# Mutating a nanobody against an EthD domain-containing protein

Target, an EthD domain-containing protein from Gammaproteobacteria bacterium SG8_31: MVRFISCLRRREDISEVDFRRYWDADEFADLVTRMARTVGAEHYQFKRTLVVEANENIQRMRGGAAPFDGIIEYWFSGRIAKLDELLEIPSTRQVLSDMNEYQAQFVDISRSCGFFTEG

Starting nanobody: EVQLQASGGGFVQPGGSLRLSCAASGYIDKYLLMGWFRQAPGKEREFVSAINLITPDITYYADSVKGRFTISRDNSKNTVYLQMNSLRAEDTATYYCAPGRMPLRAREPEYYEYWGQGTQVTVSS

Modelled complex:
């Protein structure tokens, strides 16, 4: 089992309240579901980072970067190379394009990242 | 409950201007868009313009109105405006405003609801 994790950071001109409005909207849930389906994910979830003092305290104590504002996770049993093949399919490219367009409204792509992990 | 009131229509000569207003009452925080649509007699309702209620520099226009119409929002009054300049006879229609939930479907009327009473715009010599 392999996991893909997308770590998303809020645009500086978008408040936490407004980030939540985009995140909780039906259109975002639909996009995550469509993405999971088109890439053949067995499981997926997406979660906003809690806005709590504990997160700030951990950052201060560790001296680390600010937490991401939300994450999306996909679980796969297939090979990563299979995903490259799926991305050449026009319907998959459309879902990716739609997700990128939606996220650009409230996500700072340049300060966000995505990566594969062990499951 | 959400209620919308479109206003500002009227009779104007070609080349004239009008400003439409869409005032919303009730809780619209679930909606990411406010859209303007129009319907002429015997025709289907067509998209005119929409504005993102959170990121209001994100705006949408039908090709037929681009450059002539400007959509804007006044957050302090919870009101969306449509400034219509260089009006033409083909702009004659009833104009409706409605909130929408899906920015990627901003041009599609089925993703809007709580359609209020329209306001009539008539452009004639």
């Amino acid at each position: 089992m392999v996991r893909f994790i997308s770590c998303l950071r809020r645009r500086e001109d978008i408040s936490e309240v407004d980030f939540r409005r985009y995140w909780d909207a039906d259109e975002f849930a639909d996009l995550v579901t469509r993405m999971a389906r088109t890439v053949g994910a067995e499981h997926y979830q997406f979660k906003r980072t809690l806005v709590v003092e504990a997160n700030e305290n951990i950052q201060r104590m560790r001296g680390g970067a600010a937490p991401f504002d939300g994450i999306i996770e996909y679980w796969f049993s297939g090979r990563i190379a299979k995903l490259d093949e799926l991305l050449e399919i026009p319907s998959t490219r459309q879902v990716l394009s739609d997700m990128n367009e939606y996220q650009a409204q409230f996500v700072d792509i340049s300060r966000s990242c995505g990566f594969f992990t062990e499951g | 409950e959400v209620q919308l009131q479109a206003s500002g229509g009227g009779f104007v000569q070609p080349g004239g201007s009008l400003r439409l207003s869409c005032a919303a009452s009730g809780y619209i925080d679930k909606y990411l868009l406010m859209g303007w649509f129009r319907q002429a007699p015997g025709k289907e309702r067509e998209f005119v313009s929409a504005i993102n209620l959170i990121t209001p520099d994100i705006t949408y226009y039908a090709d037929s109105v681009k450059g002539r119409f400007t959509i804007s929002r006044d957050n302090s009054k919870n009101t969306v405006y449509l400034q219509m300049n260089s009006l033409r006879a083909e702009d004659t229609a009833t104009y409706y405003c409605a909130p929408g939930r899906m920015p990627l479907r901003a041009r599609e009327p089925e993703y809007y609801e709580y359609w209020g009473q329209g306001t009539q715009v008539t452009v004639s010599s």

Residues are numbered sequentially along each chain, and all mutations are in the nanobody. Every structure and binding outcome here is computed, not measured.

The site is mostly helical and rich in charged residues. CDR1 and CDR2 meet the target around its R21 and Y22, while CDR3 reaches its acidic D26 and E27 and the stretch from D98 to Q105. Each step mutates the reference, the best design so far, beginning with the starting nanobody.

## Step 1: Y31H and N52Y

Y31 grazes target R21, and N52 hydrogen-bonds to target Y22 and Q105. The variant is predicted to bind less well than the reference and is dropped. No reliable pose emerges, but tyrosine may be too bulky to replace asparagine here.

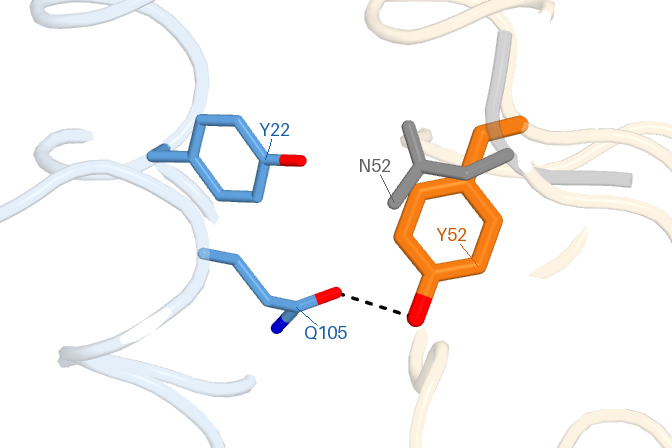
N52Y beside target Y22 and Q105, with the old side chain gray, the new one orange and target residues blue. Dashes in these pictures mark polar contacts in a single prediction; a bond that most other predictions lack is treated as absent in the text.

## Step 2: I54M, R101P and L104R

I54 rests against target D18, R21 and Y22, and R101 forms a salt bridge with target D26. L104 touches target E27, L31, D98, E101 and Y102. In the model, these mutations appear to compromise binding severely, so the reference stays. The pose is uncertain, though proline cannot keep the salt bridge.

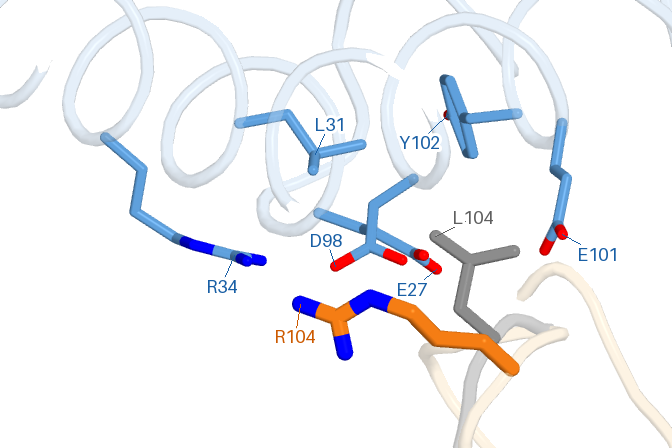
L104R among target E27, L31, D98, E101 and Y102.

## Step 3: I54E and P103A

I54 lies on target D18, R21 and Y22, and P103 on target Q105. Predicted binding is greatly impaired, and the pair is discarded. No dependable structure shows why, but burying a charge near target D18 could be costly.

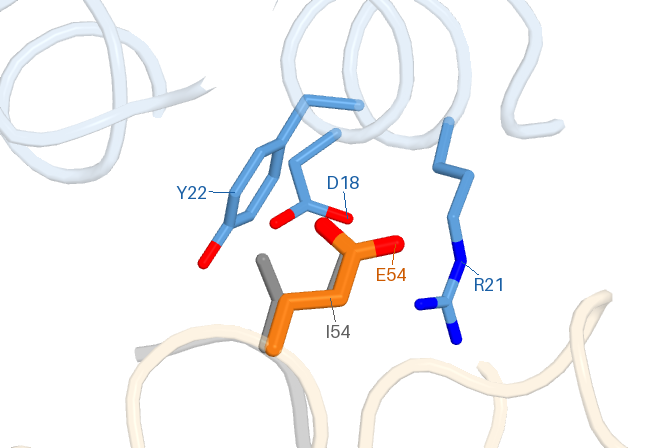
I54E overlaid on the reference pose, near target D18, R21 and Y22.

## Step 4: I54T and L104H

Both original side chains are aliphatic, and their partners include target Y22 and Y102, respectively. The variant's computed binding falls far below that of the reference, which stands. Its placement is unresolved, but more polar side chains may cover these rings poorly.

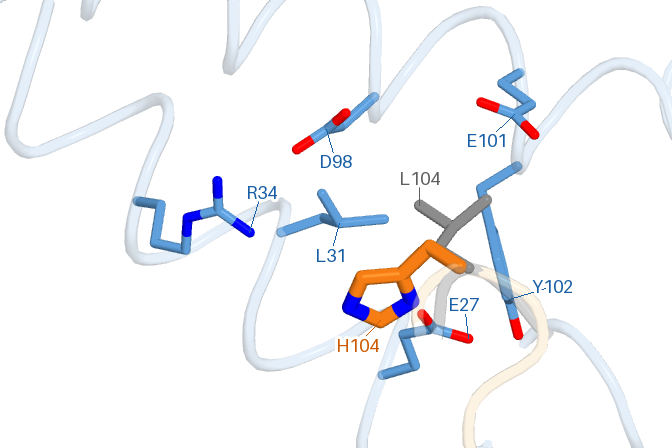
L104H overlaid on the reference pose, near target E27, L31, D98, E101 and Y102.

## Step 5: I54W and T55Y

I54 leans on target Y22, to which T55 hydrogen-bonds. The pair is predicted to weaken binding sharply and is not kept. Two large rings might crowd CDR2, although there is no trustworthy pose to check.

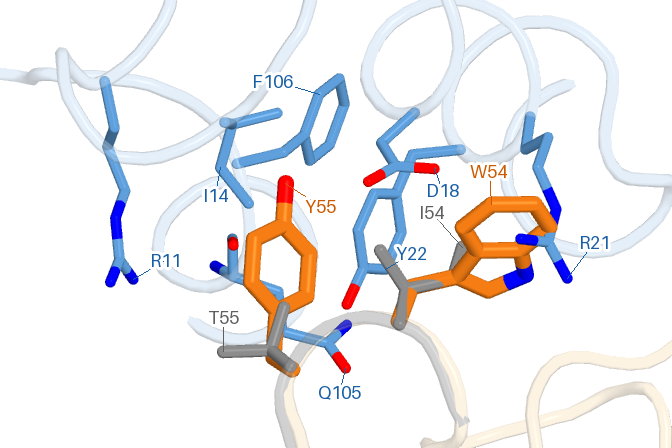
I54W and T55Y overlaid on the reference pose, near target I14, D18, R21, Y22 and Q105.

## Step 6: D29Y and P103L

D29 makes a backbone hydrogen bond to target R21, and P103 touches target Q105. Modelled binding is greatly improved, and this variant becomes the reference.

Y29 keeps the backbone bond and also lies against target R21. L103 contacts target Y22 and Y102 and makes a backbone hydrogen bond to target E27. Nanobody L32 gains target A25, while nanobody N52 and I58 lose their interactions with target Q105. Leucine offers a larger nonpolar surface and the backbone NH that proline lacks, which plausibly helps, but either mutation could drive the gain.

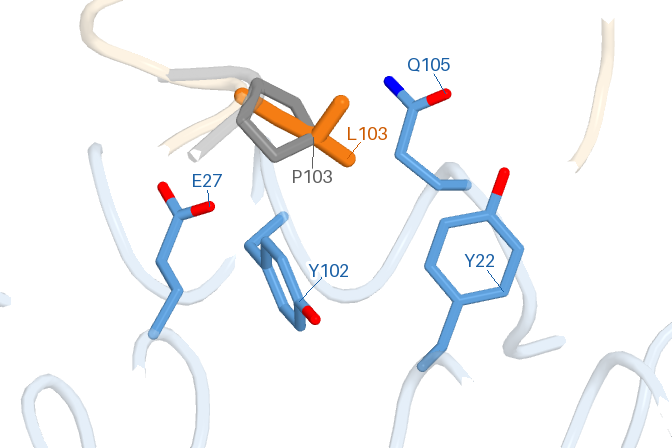
P103L with target Y22, E27, Y102 and Q105.

## Step 7: Y31F and L104F

Y31 skims target R21. L104 now touches target D98 and E101, with a backbone bond to target E27. The variant underperforms the reference in predicted binding and is set aside.

F104 adds target L31 and Y102 to its contacts, while nanobody Y29 trades its backbone bond to target R21 for a hydrogen bond to target D24. The larger ring may shift the nanobody unfavorably.

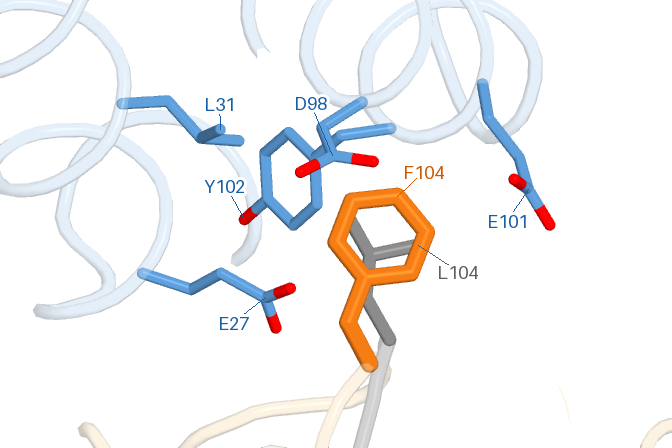
L104F with target E27, L31, D98, E101 and Y102.

## Step 8: I54V and M102F

I54 sits against target D18, R21 and Y22, and M102 against target E27. By the calculation, the pair appears to boost binding, and both mutations join the reference.

V54 keeps the same partners, and F102 extends to target D30. In CDR1, Y29 gains packing and a hydrogen bond with target D24, and K30 meets target D26. Valine seems sufficient, while phenylalanine may cover more of the helix, though their effects cannot be separated.

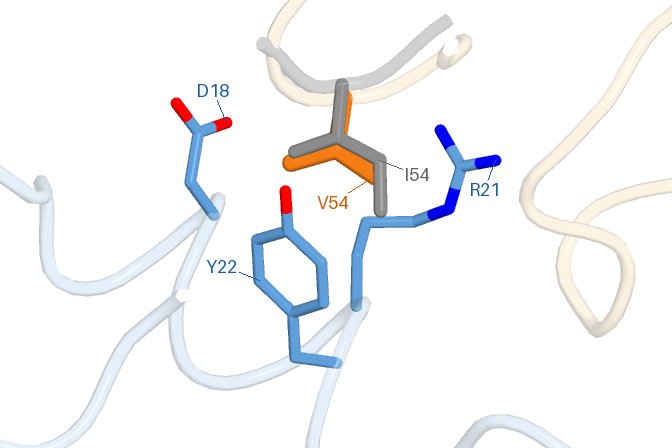
I54V with target D18, R21 and Y22.

## Step 9: T55F and I58Y

T55 hydrogen-bonds to target Y22, and I58 only brushes target Q105. Computed binding is strongly impaired, so neither mutation is kept. F55 makes only glancing contacts and Y58 no lasting ones, suggesting that nothing repays the lost hydrogen bond.

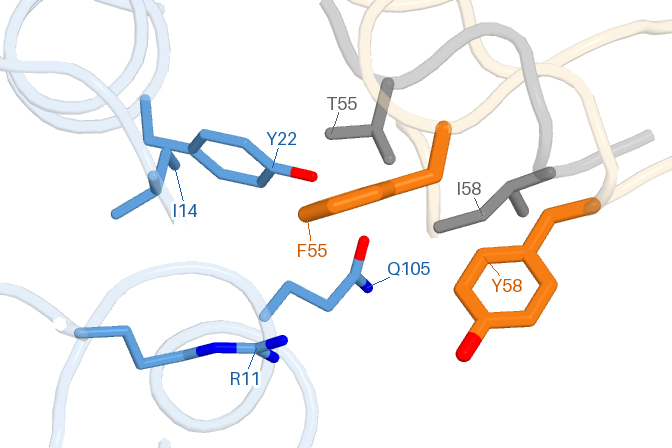
T55F and I58Y with target R11, I14, Y22 and Q105.

## Step 10: T55A and R105N

T55 bonds to target Y22, while R105 lightly touches target D98. The variant is expected to bind far less well than the reference and is dropped.

A55 scarcely reaches target Y22, and nanobody Y29 loses its bond to target D24. Since variants with small and large replacements both fare badly, the threonine hydroxyl probably matters.

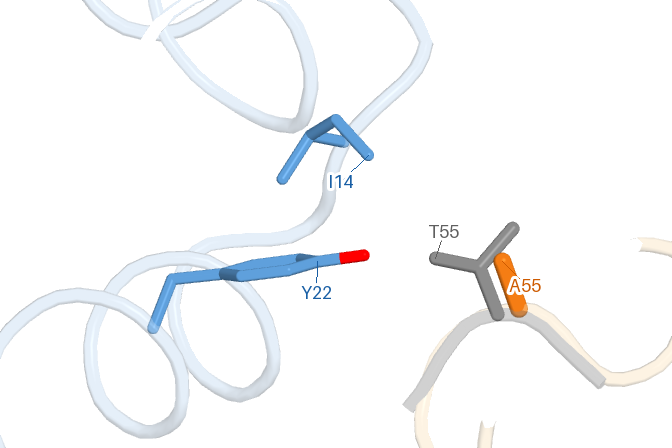
T55A with target I14 and Y22.

## Step 11: L33V, D57G and P109E

None of these residues touches the target consistently. The trio is predicted to strengthen binding and is carried into the reference.

The new residues make no steady contact either. Elsewhere, nanobody R101 regains its salt bridge with target D26, and CDR1 loses some packing. An indirect effect on loop shape is possible, but the contacts do not settle the cause.

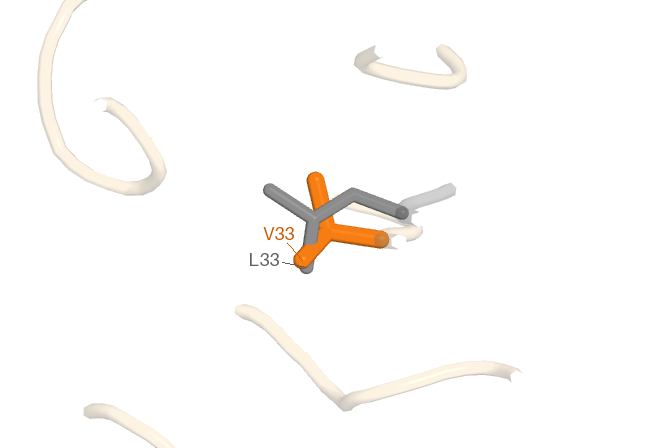
L33V, with no target residue close enough to draw.

## Step 12: V54Y and R101Y

V54 touches target D18, R21 and Y22, and R101 pairs with target D26. Modelled binding is much poorer, leaving the reference in place.

Y54 keeps the same partners, but Y101 merely grazes target E27, and CDR1 loses hydrogen bonds to target R21 and D24. The missing salt bridge and the added bulk in CDR2 may both contribute.

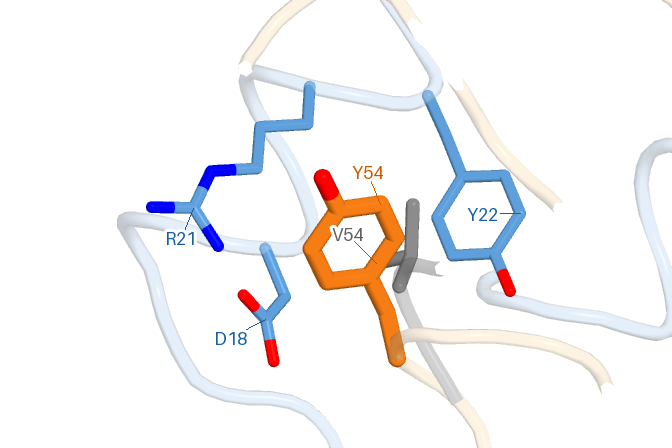
V54Y with target D18, R21 and Y22.

## Step 13: L53R, I58V and L103P

L53 and I58 brush target R21 and Q105, respectively. L103 contacts target Y22 and Y102 and bonds through its backbone to target E27. The variant trails the reference by a wide margin in predicted binding and is discarded.

P103 loses that packing and bond, supporting the inference from step 6. However, R53 also puts a positive charge beside target R21, which loses backbone bonds with CDR1, so repulsion may share the blame.

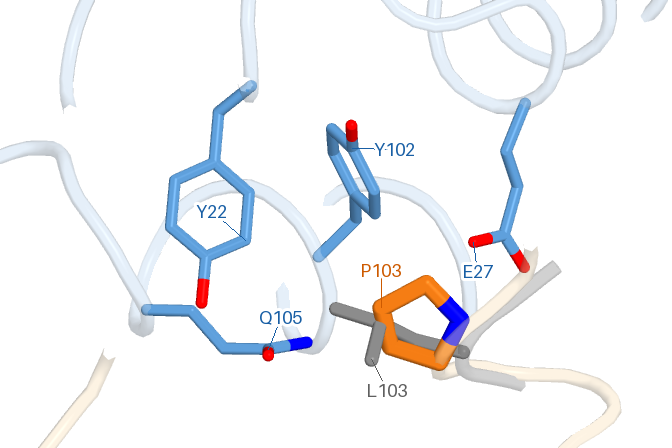
L103P with target Y22, E27, Y102 and Q105.

## Step 14: L53W, V54E and T55L

L53 skims target R21, V54 rests on target D18, R21 and Y22, and T55 bonds to that tyrosine. In the model, the trio appears to undermine binding badly and is not retained.

W53 lies against target R21, E54 forms a salt bridge with it, and L55 makes a backbone bond to target D18. These gains may not offset stripping water from glutamate and losing threonine's hydrogen bond.

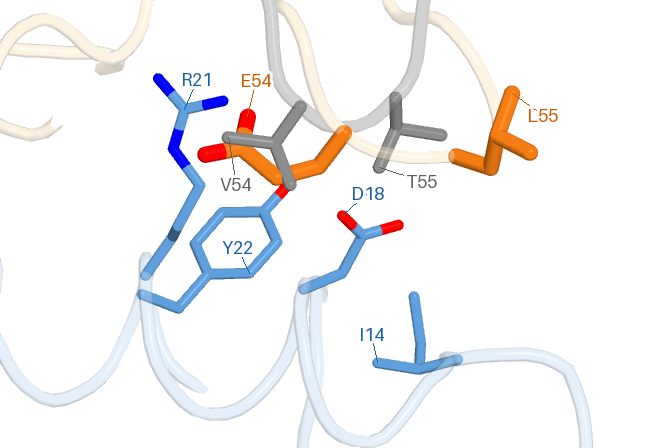
V54E and T55L with target I14, D18, R21 and Y22.

## Step 15: V54L and L104N

V54 contacts target D18, R21 and Y22, and L104 contacts target E27, D98 and E101. Predicted binding is heavily impaired, and the reference holds.

L54 retains its partners. N104 still engages target E27 but loses target D98 and E101, and nanobody F102 leaves target D30. A shorter, polar side chain probably cannot span the surface that leucine covers.

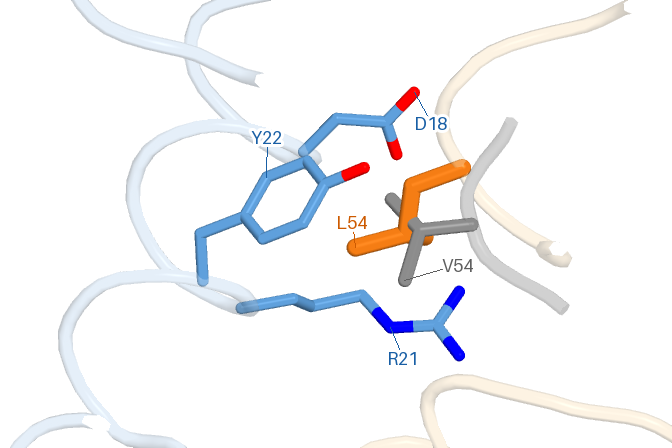
V54L with target D18, R21 and Y22.

## Step 16: R101Y, F102L and L103F

R101 pairs with target D26, F102 covers target E27 and D30, and L103 meets target Y22 and Y102. The variant's computed binding is far weaker than the reference's, so it is dropped. Its pose is unreliable, but losing the charge and reshaping adjacent side chains may spoil the fit of CDR3.

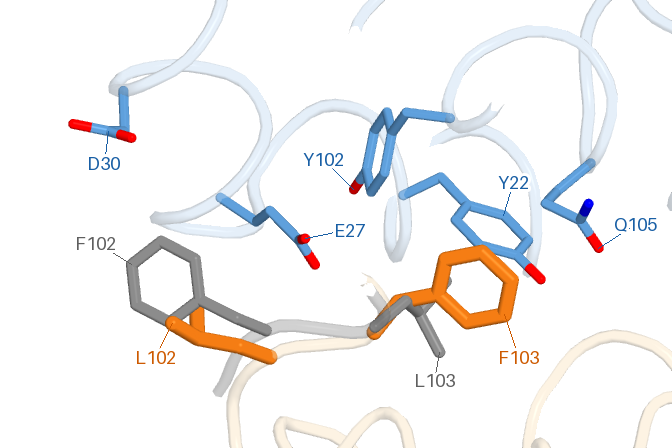
F102L and L103F with target Y22, E27, D30, Y102 and Q105.

## The resulting design

The best design comes from step 11. It carries D29Y, L33V, I54V, D57G, M102F, P103L and P109E, has a confidently modelled interface, and is predicted to bind far better than the start.

Final sequence: EVQLQASGGGFVQPGGSLRLSCAASGYIYKYLVMGWFRQAPGKEREFVSAINLVTPGITYYADSVKGRFTISRDNSKNTVYLQMNSLRAEDTATYYCAPGRFLLRAREEEYYEYWGQGTQVTVSS

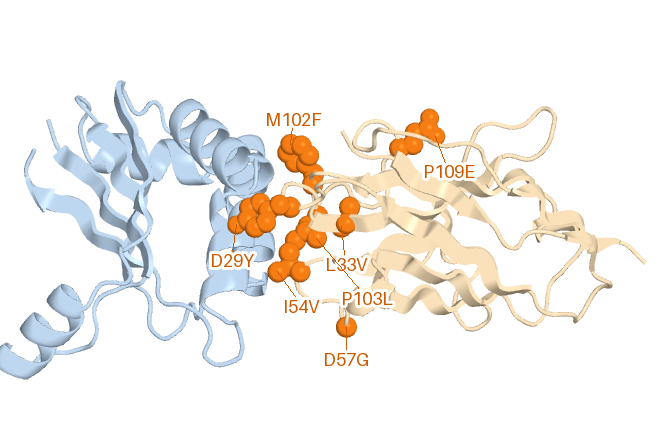
The final complex, with the target pale blue, the nanobody pale orange and the mutated side chains as orange spheres.

## What this target wants

Mutations always came in groups, so preferences at single positions are inferences. In CDR3, the predictions favor arginine at 101 opposite target D26, followed by a hydrophobic run: phenylalanine at 102 over target E27 and D30, leucine at 103 against target Y22 and Y102, and leucine at 104 against target D98 and E101. Both leucines also make backbone bonds to target E27.

In CDR2, they favor a compact, beta-branched hydrophobic residue at 54, flanked by N52 and T55 to hydrogen-bond with target Y22. In CDR1, they favor tyrosine at 29 and a backbone placed to bond with target R21.

The predictions disfavor bulky or polar residues at 54, losing the hydroxyl at 55 or the charge at 101, proline at 103, and polar or aromatic replacements at 104. Extra contacts alone do not ensure better predicted binding, especially when they come at the cost of these interactions.